User: The target is a PadR family transcriptional regulator from Knoellia sinensis: MREDRQSQWLKGVLDLAVLAALSREESAYGYTLMASLGEFGFEGIKGGTIYPLLGRLEDEGLVKSEWVTGDAGPPRKYFWLTAAGRAELDAGRDGWRTFSQSMTTALEG

The starting nanobody, numbered sequentially, is: EVQLVESGGGLVQAGGSLRLSCVASGITISKSEMAWYRQPPGNERDWVATIYGEKLWYADSVKGRFTVSRDNAKNTLYLQMNSLEPEDTATYYCWDIYNEIWGQGTLVTVSS

Backbone model:
Amino acid sequence: MREDRQSQWLKGVLDLAVLAALSREESAYGYTLMASLGEFGFEGIKGGTIYPLLGRLEDEGLVKSEWVTGDAGPPRKYFWLTAAGRAELDAGRDGWRTFSQSMTTALEG
Amino acid sequence: EVQLVESGGGLVQAGGSLRLSCVASGITISKSEMAWYRQPPGNERDWVATIYGEKLWYADSVKGRFTVSRDNAKNTLYLQMNSLEPEDTATYYCWDIYNEIWGQGTLVTVSS
Repeated sequence: MREDRQSQWLKGVLDLAVLAALSREESAYGYTLMASLGEFGFEGIKGGTIYPLLGRLEDEGLVKSEWVTGDAGPPRKYFWLTAAGRAELDAGRDGWRTFSQSMTTALEG
Repeated sequence: EVQLVESGGGLVQAGGSLRLSCVASGITISKSEMAWYRQPPGNERDWVATIYGEKLWYADSVKGRFTVSRDNAKNTLYLQMNSLEPEDTATYYCWDIYNEIWGQGTLVTVSS
């Protein structure tokens, strides 16, 4: 069996899904973000995938991060959208609406 | 499959030193957030130290005595423990935060 169709589709839009998840929260810790993606129906996404993606988004100026330490616990890395990240999400949302409509028309036709 | 295997534990007298190793397979530890935890007998696991890239964090109880390092060529995480005290007696675990995988642990016993 070749790679799952949904897995291949997700690879193309995961960055947009992550921006969308971050837009719903003021900031997100990585495990909270993975839970949000699961609520979208994107289950099984691992930290080994998510954290490098977040790093790329930060390098592109779409996301910021900060290490936060508790009084007695390990550090946690929190992420949130920049203004550029919100603009990219808005543009991506519009682009997806068009793309998905075209695809639906083709499949129904 | 991701696996973490700790070693280097044993019996040591107070004031002594030990170096623990955690050999990883199925991941590249230099690209992950790795941590050491310990579980004293009859207690819950306590955080000891975290390493990510060049950043290091230590619990107050071990700061100045313990040092985390890694050897990227051997894909191995180390915990150098100096000036050991009986309160350091515990099973020590390495933890891969990104993949949420624990090792099986290595026992350190510090005698008076």

Model: All structures and binding outcomes here are computed predictions, not measurements.

User: The first trial is T50R+Y52R+Y98F. The binder's T50 touches target P75, and its Y52 touches target W67. Its Y98 meets target G47 and Y51, with a backbone hydrogen bond to G47. Does the variant bind more tightly or more loosely?

Model: Far more loosely, by prediction, so the starting design remains the parent sequence. No reliable pose emerges. Two long, charged arginines may suit the proline and tryptophan surface poorly.

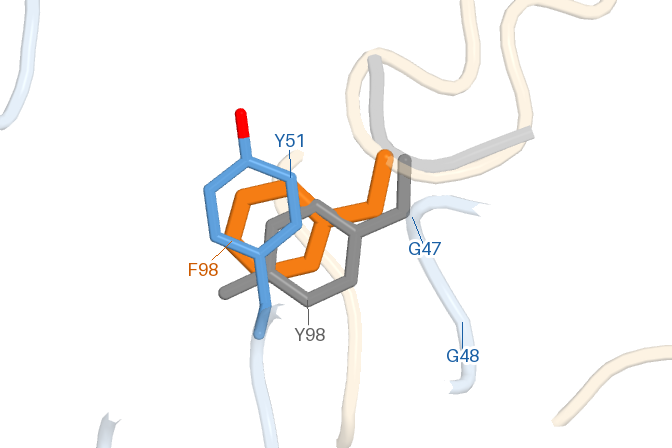
Y98F near target G47, G48 and Y51, with the old side chain gray, the new one orange and target residues blue. Throughout, dashed lines are the polar contacts of just the one model drawn; the text goes by what most predictions agree on, which may be fewer bonds.

User: In W95L+Y98W+N99S, Y98 changes along with W95, which grazes target Y31, and N99, which grazes target G48. Does the binder attach better?

Model: No, it is predicted to attach far less well. Its placement is uncertain, so contacts cannot show which mutation is responsible.

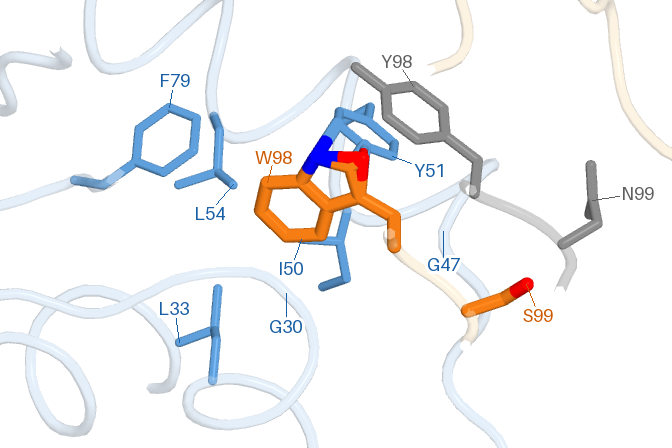
Y98W+N99S near target G47, Y51 and F79.

User: E33Y+W57L+Y98K replaces Y98 and two residues resting against target W67, with W57 also reaching target P75. Has binding improved?

Model: No, predicted binding declines sharply, with no dependable pose. Losing the rings at binder positions 57 and 98 may remove too much hydrophobic contact.

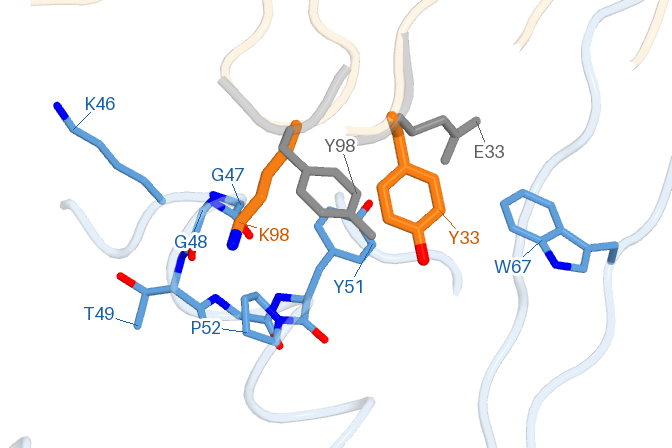
E33Y+Y98K near target G47, Y51 and W67.

User: Y52D+W57F+Y98W changes both aromatics on target W67 and the tyrosine beside target G47 and Y51. Is binding better or worse?

Model: Better, in the prediction, and this becomes the parent sequence. D52 keeps target W67, hydrogen bonds to target Y51 and forms a salt bridge with target K77. F57 adds target T69 to the old contacts, and T50 gains target W67.

W98 gives up the backbone bond but nestles among target G30, M34, G47, I50, Y51, L54 and F79. Burying a large ring there and pairing opposite charges plausibly both help, though neither is isolated. Y98W also appears in the second trial, so its companions evidently matter.

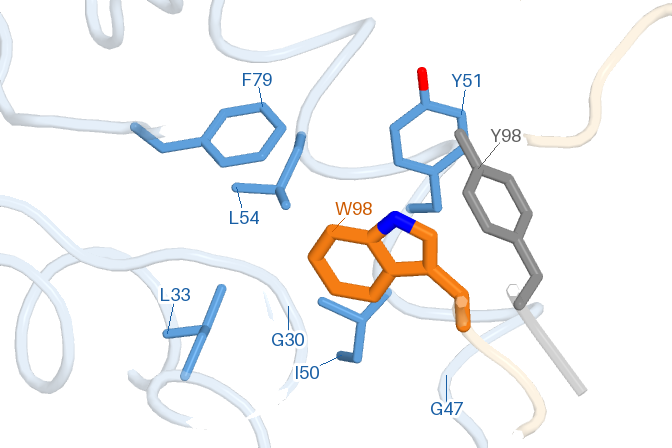
Y98W near target G30, I50, Y51, L54 and F79.

User: Next is E33F+W98L+E100V. E33 touches target W67, W98 fills that hydrophobic pocket, and E100 now has no lasting contact. Tighter or looser?

Model: Predicted binding is looser. F33 reaches target Y51, W67 and K77, but L98 keeps only target Y51, and V100 makes no stable contact. Leucine is probably too small for the pocket.

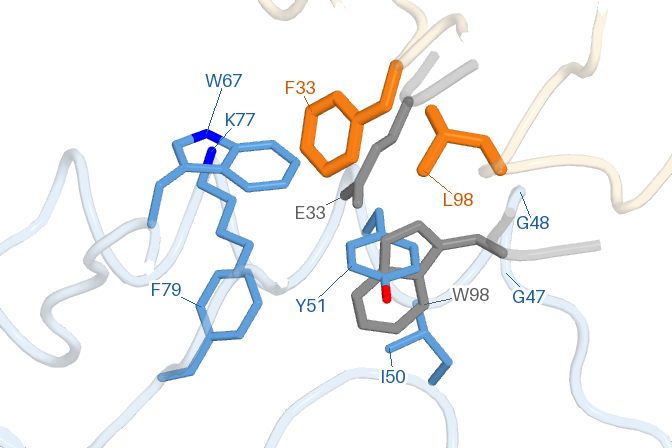
W98L+E33F near target Y51, W67, K77 and F79.

User: E33G+D52N+E100L changes E33 on target W67, D52 with its bonds to target Y51 and K77, and the free E100. Does it attach better?

Model: No, the modelled attachment is much poorer and the pose unresolved. Asparagine cannot form the salt bridge and glycine has no side chain to offer, so either could contribute.

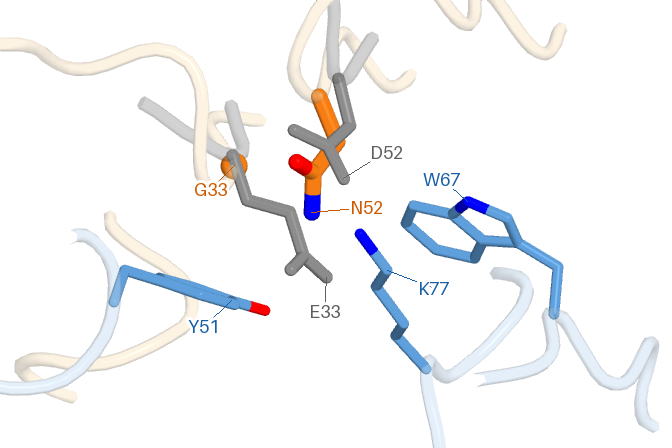
D52N+E33G near target Y51, W67 and K77.

User: In I29V+E33M+M34L, only E33 has a steady target contact beforehand, with W67. Is there an improvement?

Model: Yes, computed binding improves, making this the parent sequence. M33 lies against target Y51, W67 and K77, while T50 loosens from target W67. Flexible, nonpolar methionine may suit those rings better than glutamate. V29 and L34 stay off the interface but could contribute indirectly.

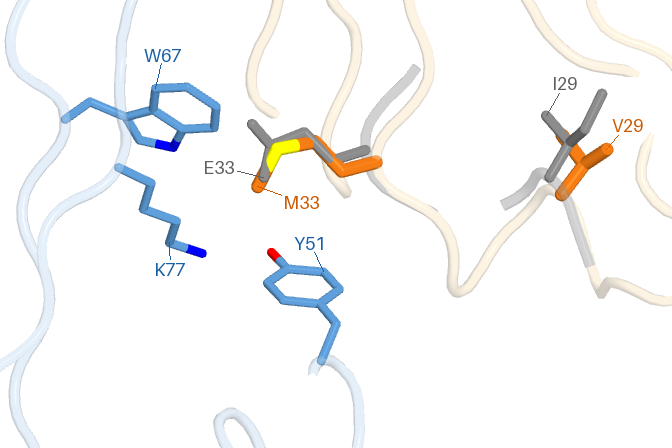
E33M+I29V with target Y51, W67 and K77.

User: K55L+W98Y+N99S alters K55, which brushes target W67, the pocket-filling W98, and N99, now hydrogen bonded to the backbone of target G48. Better or worse?

Model: It is expected to bind worse. Y98 touches target Y51 and P52 and makes a backbone bond with target G48, but leaves the pocket, a likely cost. S99 loses its contact and D52 its bond to target Y51. L55 still only brushes the target.

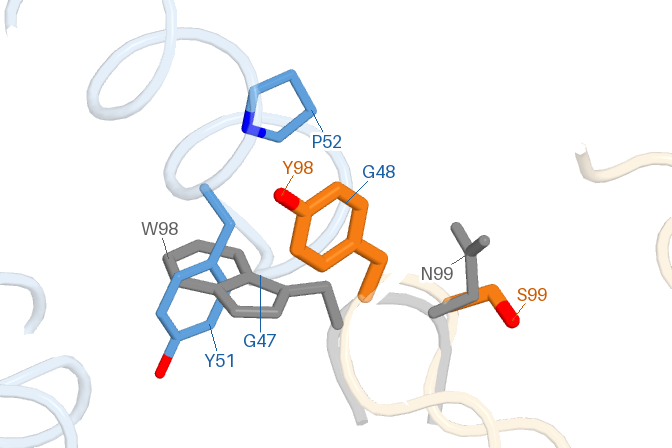
W98Y+N99S near target G47, G48, Y51 and P52.

User: In T50I+F57M+N99D, T50 skims target W67 and P75, F57 covers both plus target T69, and N99 bonds to target G48. Is binding tighter or looser?

Model: Looser, as modelled. I50 sits more firmly on target W67 and P75, and D99 bonds to the backbone of target G47 instead. However, M57 loses target T69 and the binder's W47 loses target G73. A flat ring at 57 may support this loop contact better.

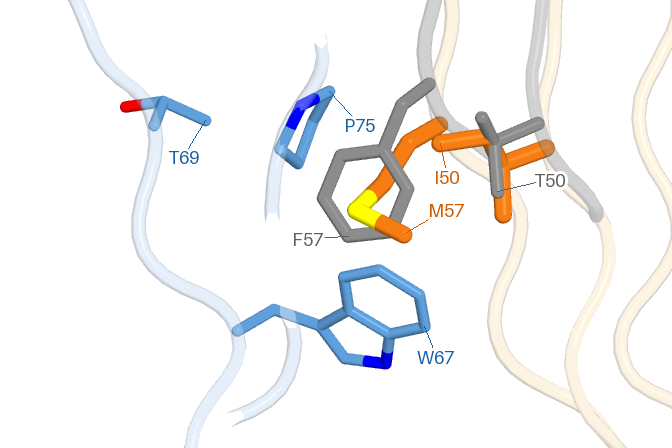
F57M+T50I near target W67, T69 and P75.

User: D52V+F57W+N99F replaces the partners of target K77, T69 and G48, respectively. Does the binder attach better now?

Model: No, predicted attachment is far weaker, without a trustworthy pose. The starting design accommodates W57, so I suspect the lost polar side chains at 52 and 99 more.

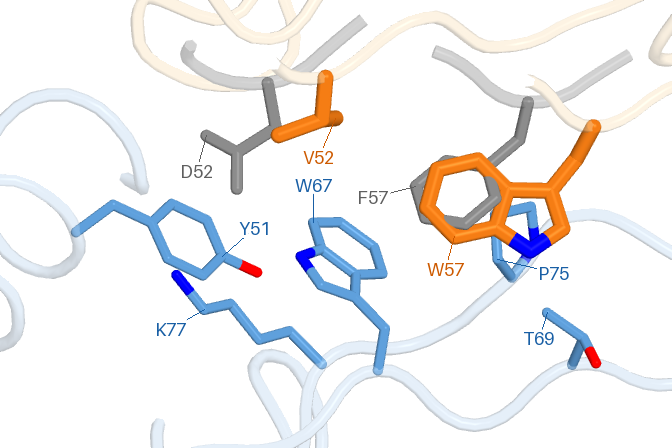
F57W+D52V near target Y51, W67, T69, P75 and K77.

User: K31R+T50L+D52F changes K31, lightly touching target Y51, T50, lightly touching target W67 and P75, and the salt-bridging D52. Has binding improved?

Model: No, it declines greatly in the prediction. L50 meets target W67 and P75, while R31 has no lasting contact. F52 keeps only target W67, losing both polar bonds. M33 also loses target K77, and W98 loses target L54 and F79, suggesting that D52 helps seat the surrounding interface.

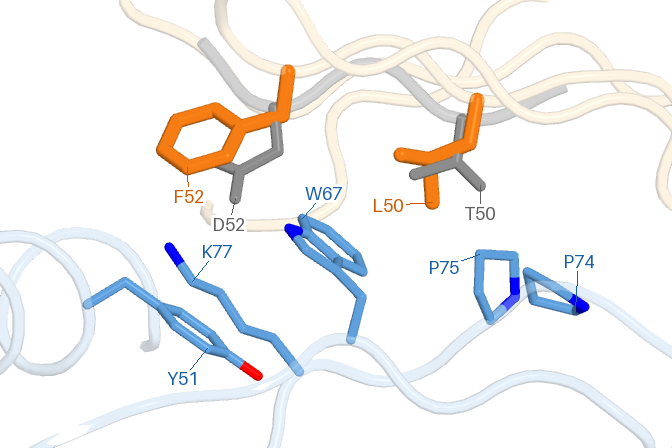
D52F+T50L near target Y51, W67, P75 and K77.

User: With K55L+W98L+E100Y, K55 starts at the edge of target W67, W98 in the pocket, and E100 just grazing target Y31. Better or worse?

Model: Worse, by prediction. Y100 rests against target Y31 and bonds to its backbone, and L55 stays peripheral. L98 retains only target G30, G47 and Y51, and N99 loses its bond to target G48. The new contact apparently cannot offset these losses.

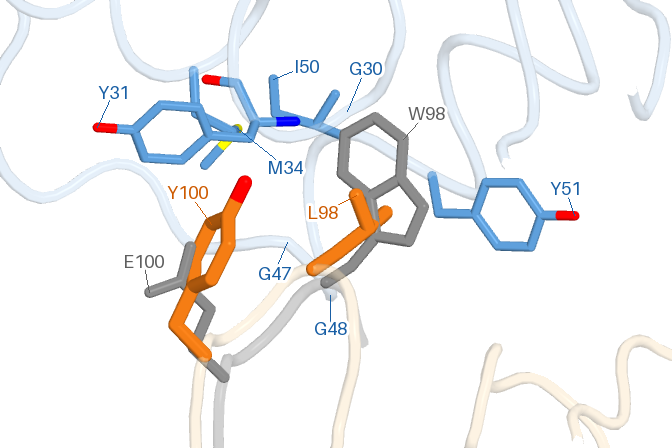
W98L+E100Y near target G30, Y31, G47 and Y51.

User: D52L+F57M+W98F+N99Y replaces the residues holding target K77, T69, the pocket and G48. Does it bind more tightly or more loosely?

Model: Much more loosely, according to the prediction. No pose is credible, and with so many anchors changed, phenylalanine at 98 cannot be judged separately.

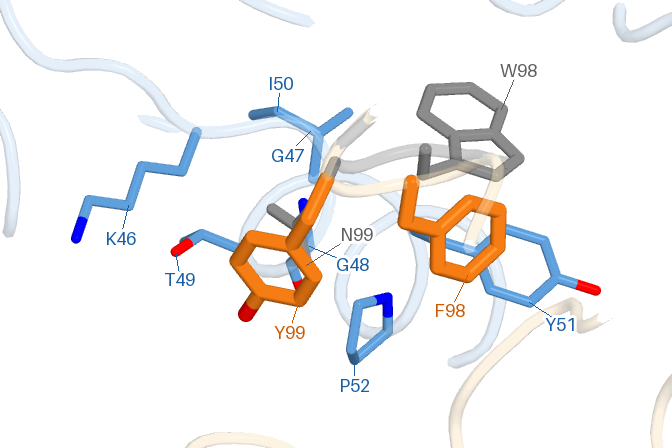
W98F+N99Y near target G47, G48 and Y51.

User: D52V+F57R+W98S changes the salt bridge to target K77, the ring on target P75 and the pocket residue. Is attachment any better?

Model: No, it is computed to be far poorer, with no settled pose. Valine cannot pair with a charge, and serine would presumably leave the pocket empty.

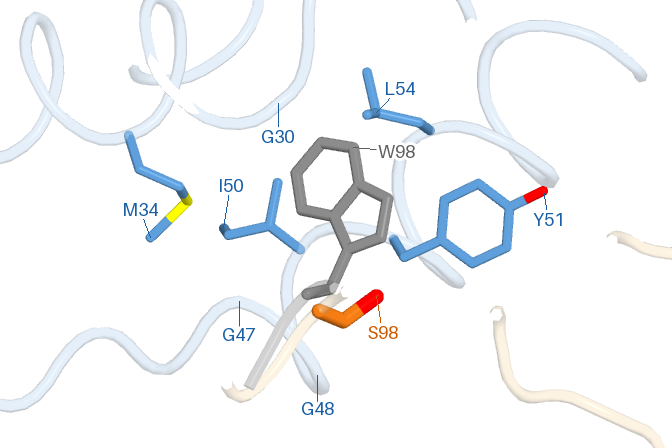
W98S near target M34, I50, Y51 and L54.

User: In T50I+F57M+E100S, T50 and F57 share target W67 and P75, F57 also meets target T69, and E100 skims target Y31. Does binding improve?

Model: No, predicted binding declines. I50 again sits closer and M57 again loses target T69, while S100 has no stable contact. W98 trades target G30 for P52 and a backbone bond with G48. M33 loses target K77, and D52 its bond to target Y51. Two declines with T50I+F57M implicate that pair without separating its members.

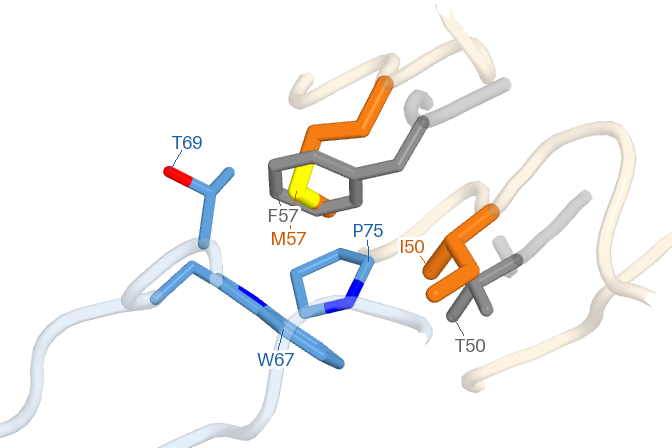
F57M+T50I beside target W67, T69 and P75.

User: In K31N+G53K+E54D+I97V, K31 brushes target Y51 and the others have no steady contact. Better or worse?

Model: Better, as predicted, so this becomes the parent sequence. N31 still only brushes target Y51 and the rest remain off the interface, so contacts do not explain the gain.

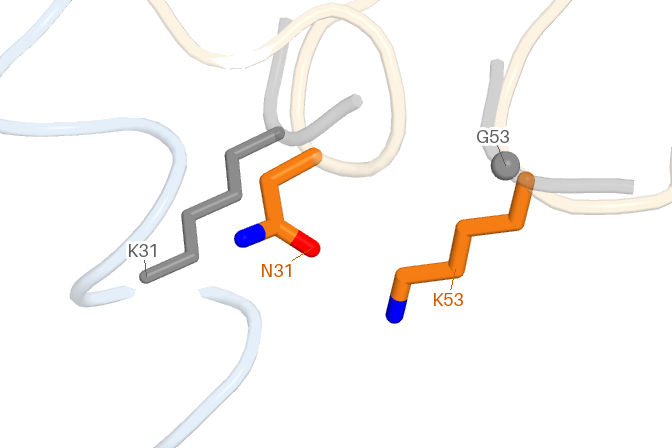
K31N+G53K, with no target residue near enough to draw.

User: M33W+T50M+D52L+N99E changes M33 and D52, both against target Y51, W67 and K77, along with T50 on target P75 and N99 on target G48. Tighter or looser?

Model: Far looser, in the prediction, and the pose is unreliable. The salt bridge is again impossible, and the larger side chains may crowd the site.

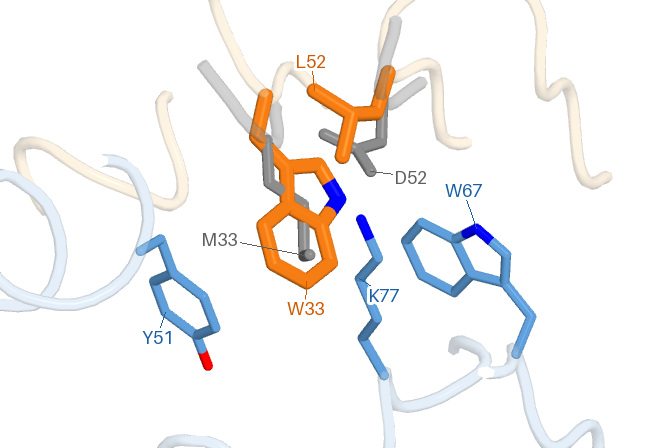
M33W+D52L near target Y51, W67 and K77.

User: Which design is best overall?

Model: The one combining Y52D+W57F+Y98W, I29V+E33M+M34L and K31N+G53K+E54D+I97V. It is predicted to bind far better than the start, with a moderately confident interface.

Its sequence is: EVQLVESGGGLVQAGGSLRLSCVASGITVSNSMLAWYRQPPGNERDWVATIDKDKLFYADSVKGRFTVSRDNAKNTLYLQMNSLEPEDTATYYCWDVWNEIWGQGTLVTVSS

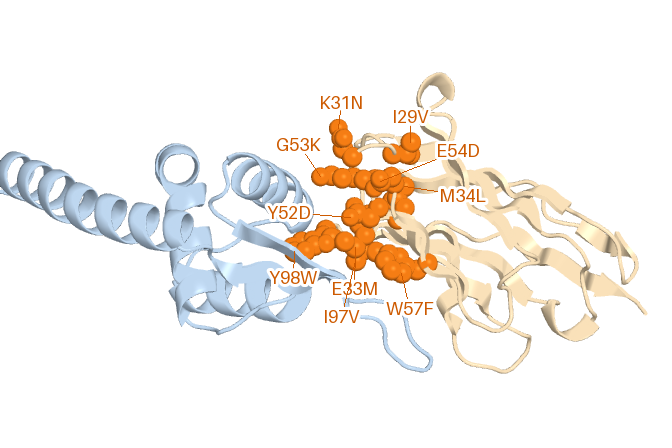
The whole final complex, with the target pale blue, the binder pale orange and side chains differing from the start as orange spheres.

User: What does this target want from a binder?

Model: The predictions favor tryptophan at binder position 98, filling the pocket around target M34, I50, Y51, L54 and F79, and aspartate at 52, bonding to target Y51 and K77. Beside them, they favor methionine at 33 against target Y51, W67 and K77, and asparagine at 99 for the target's G48 backbone. Phenylalanine at 57 covers target W67, T69 and P75, a small threonine at 50 meets target P75, and framework W47 lies along the target's G73 to P75 loop.

They disfavor smaller side chains at 98, uncharged replacements for D52, and T50I with F57M. Extra contacts at 50 or 100 do not appear to make up for weakened anchors. Because the mutations come in groups, each preference remains an inference.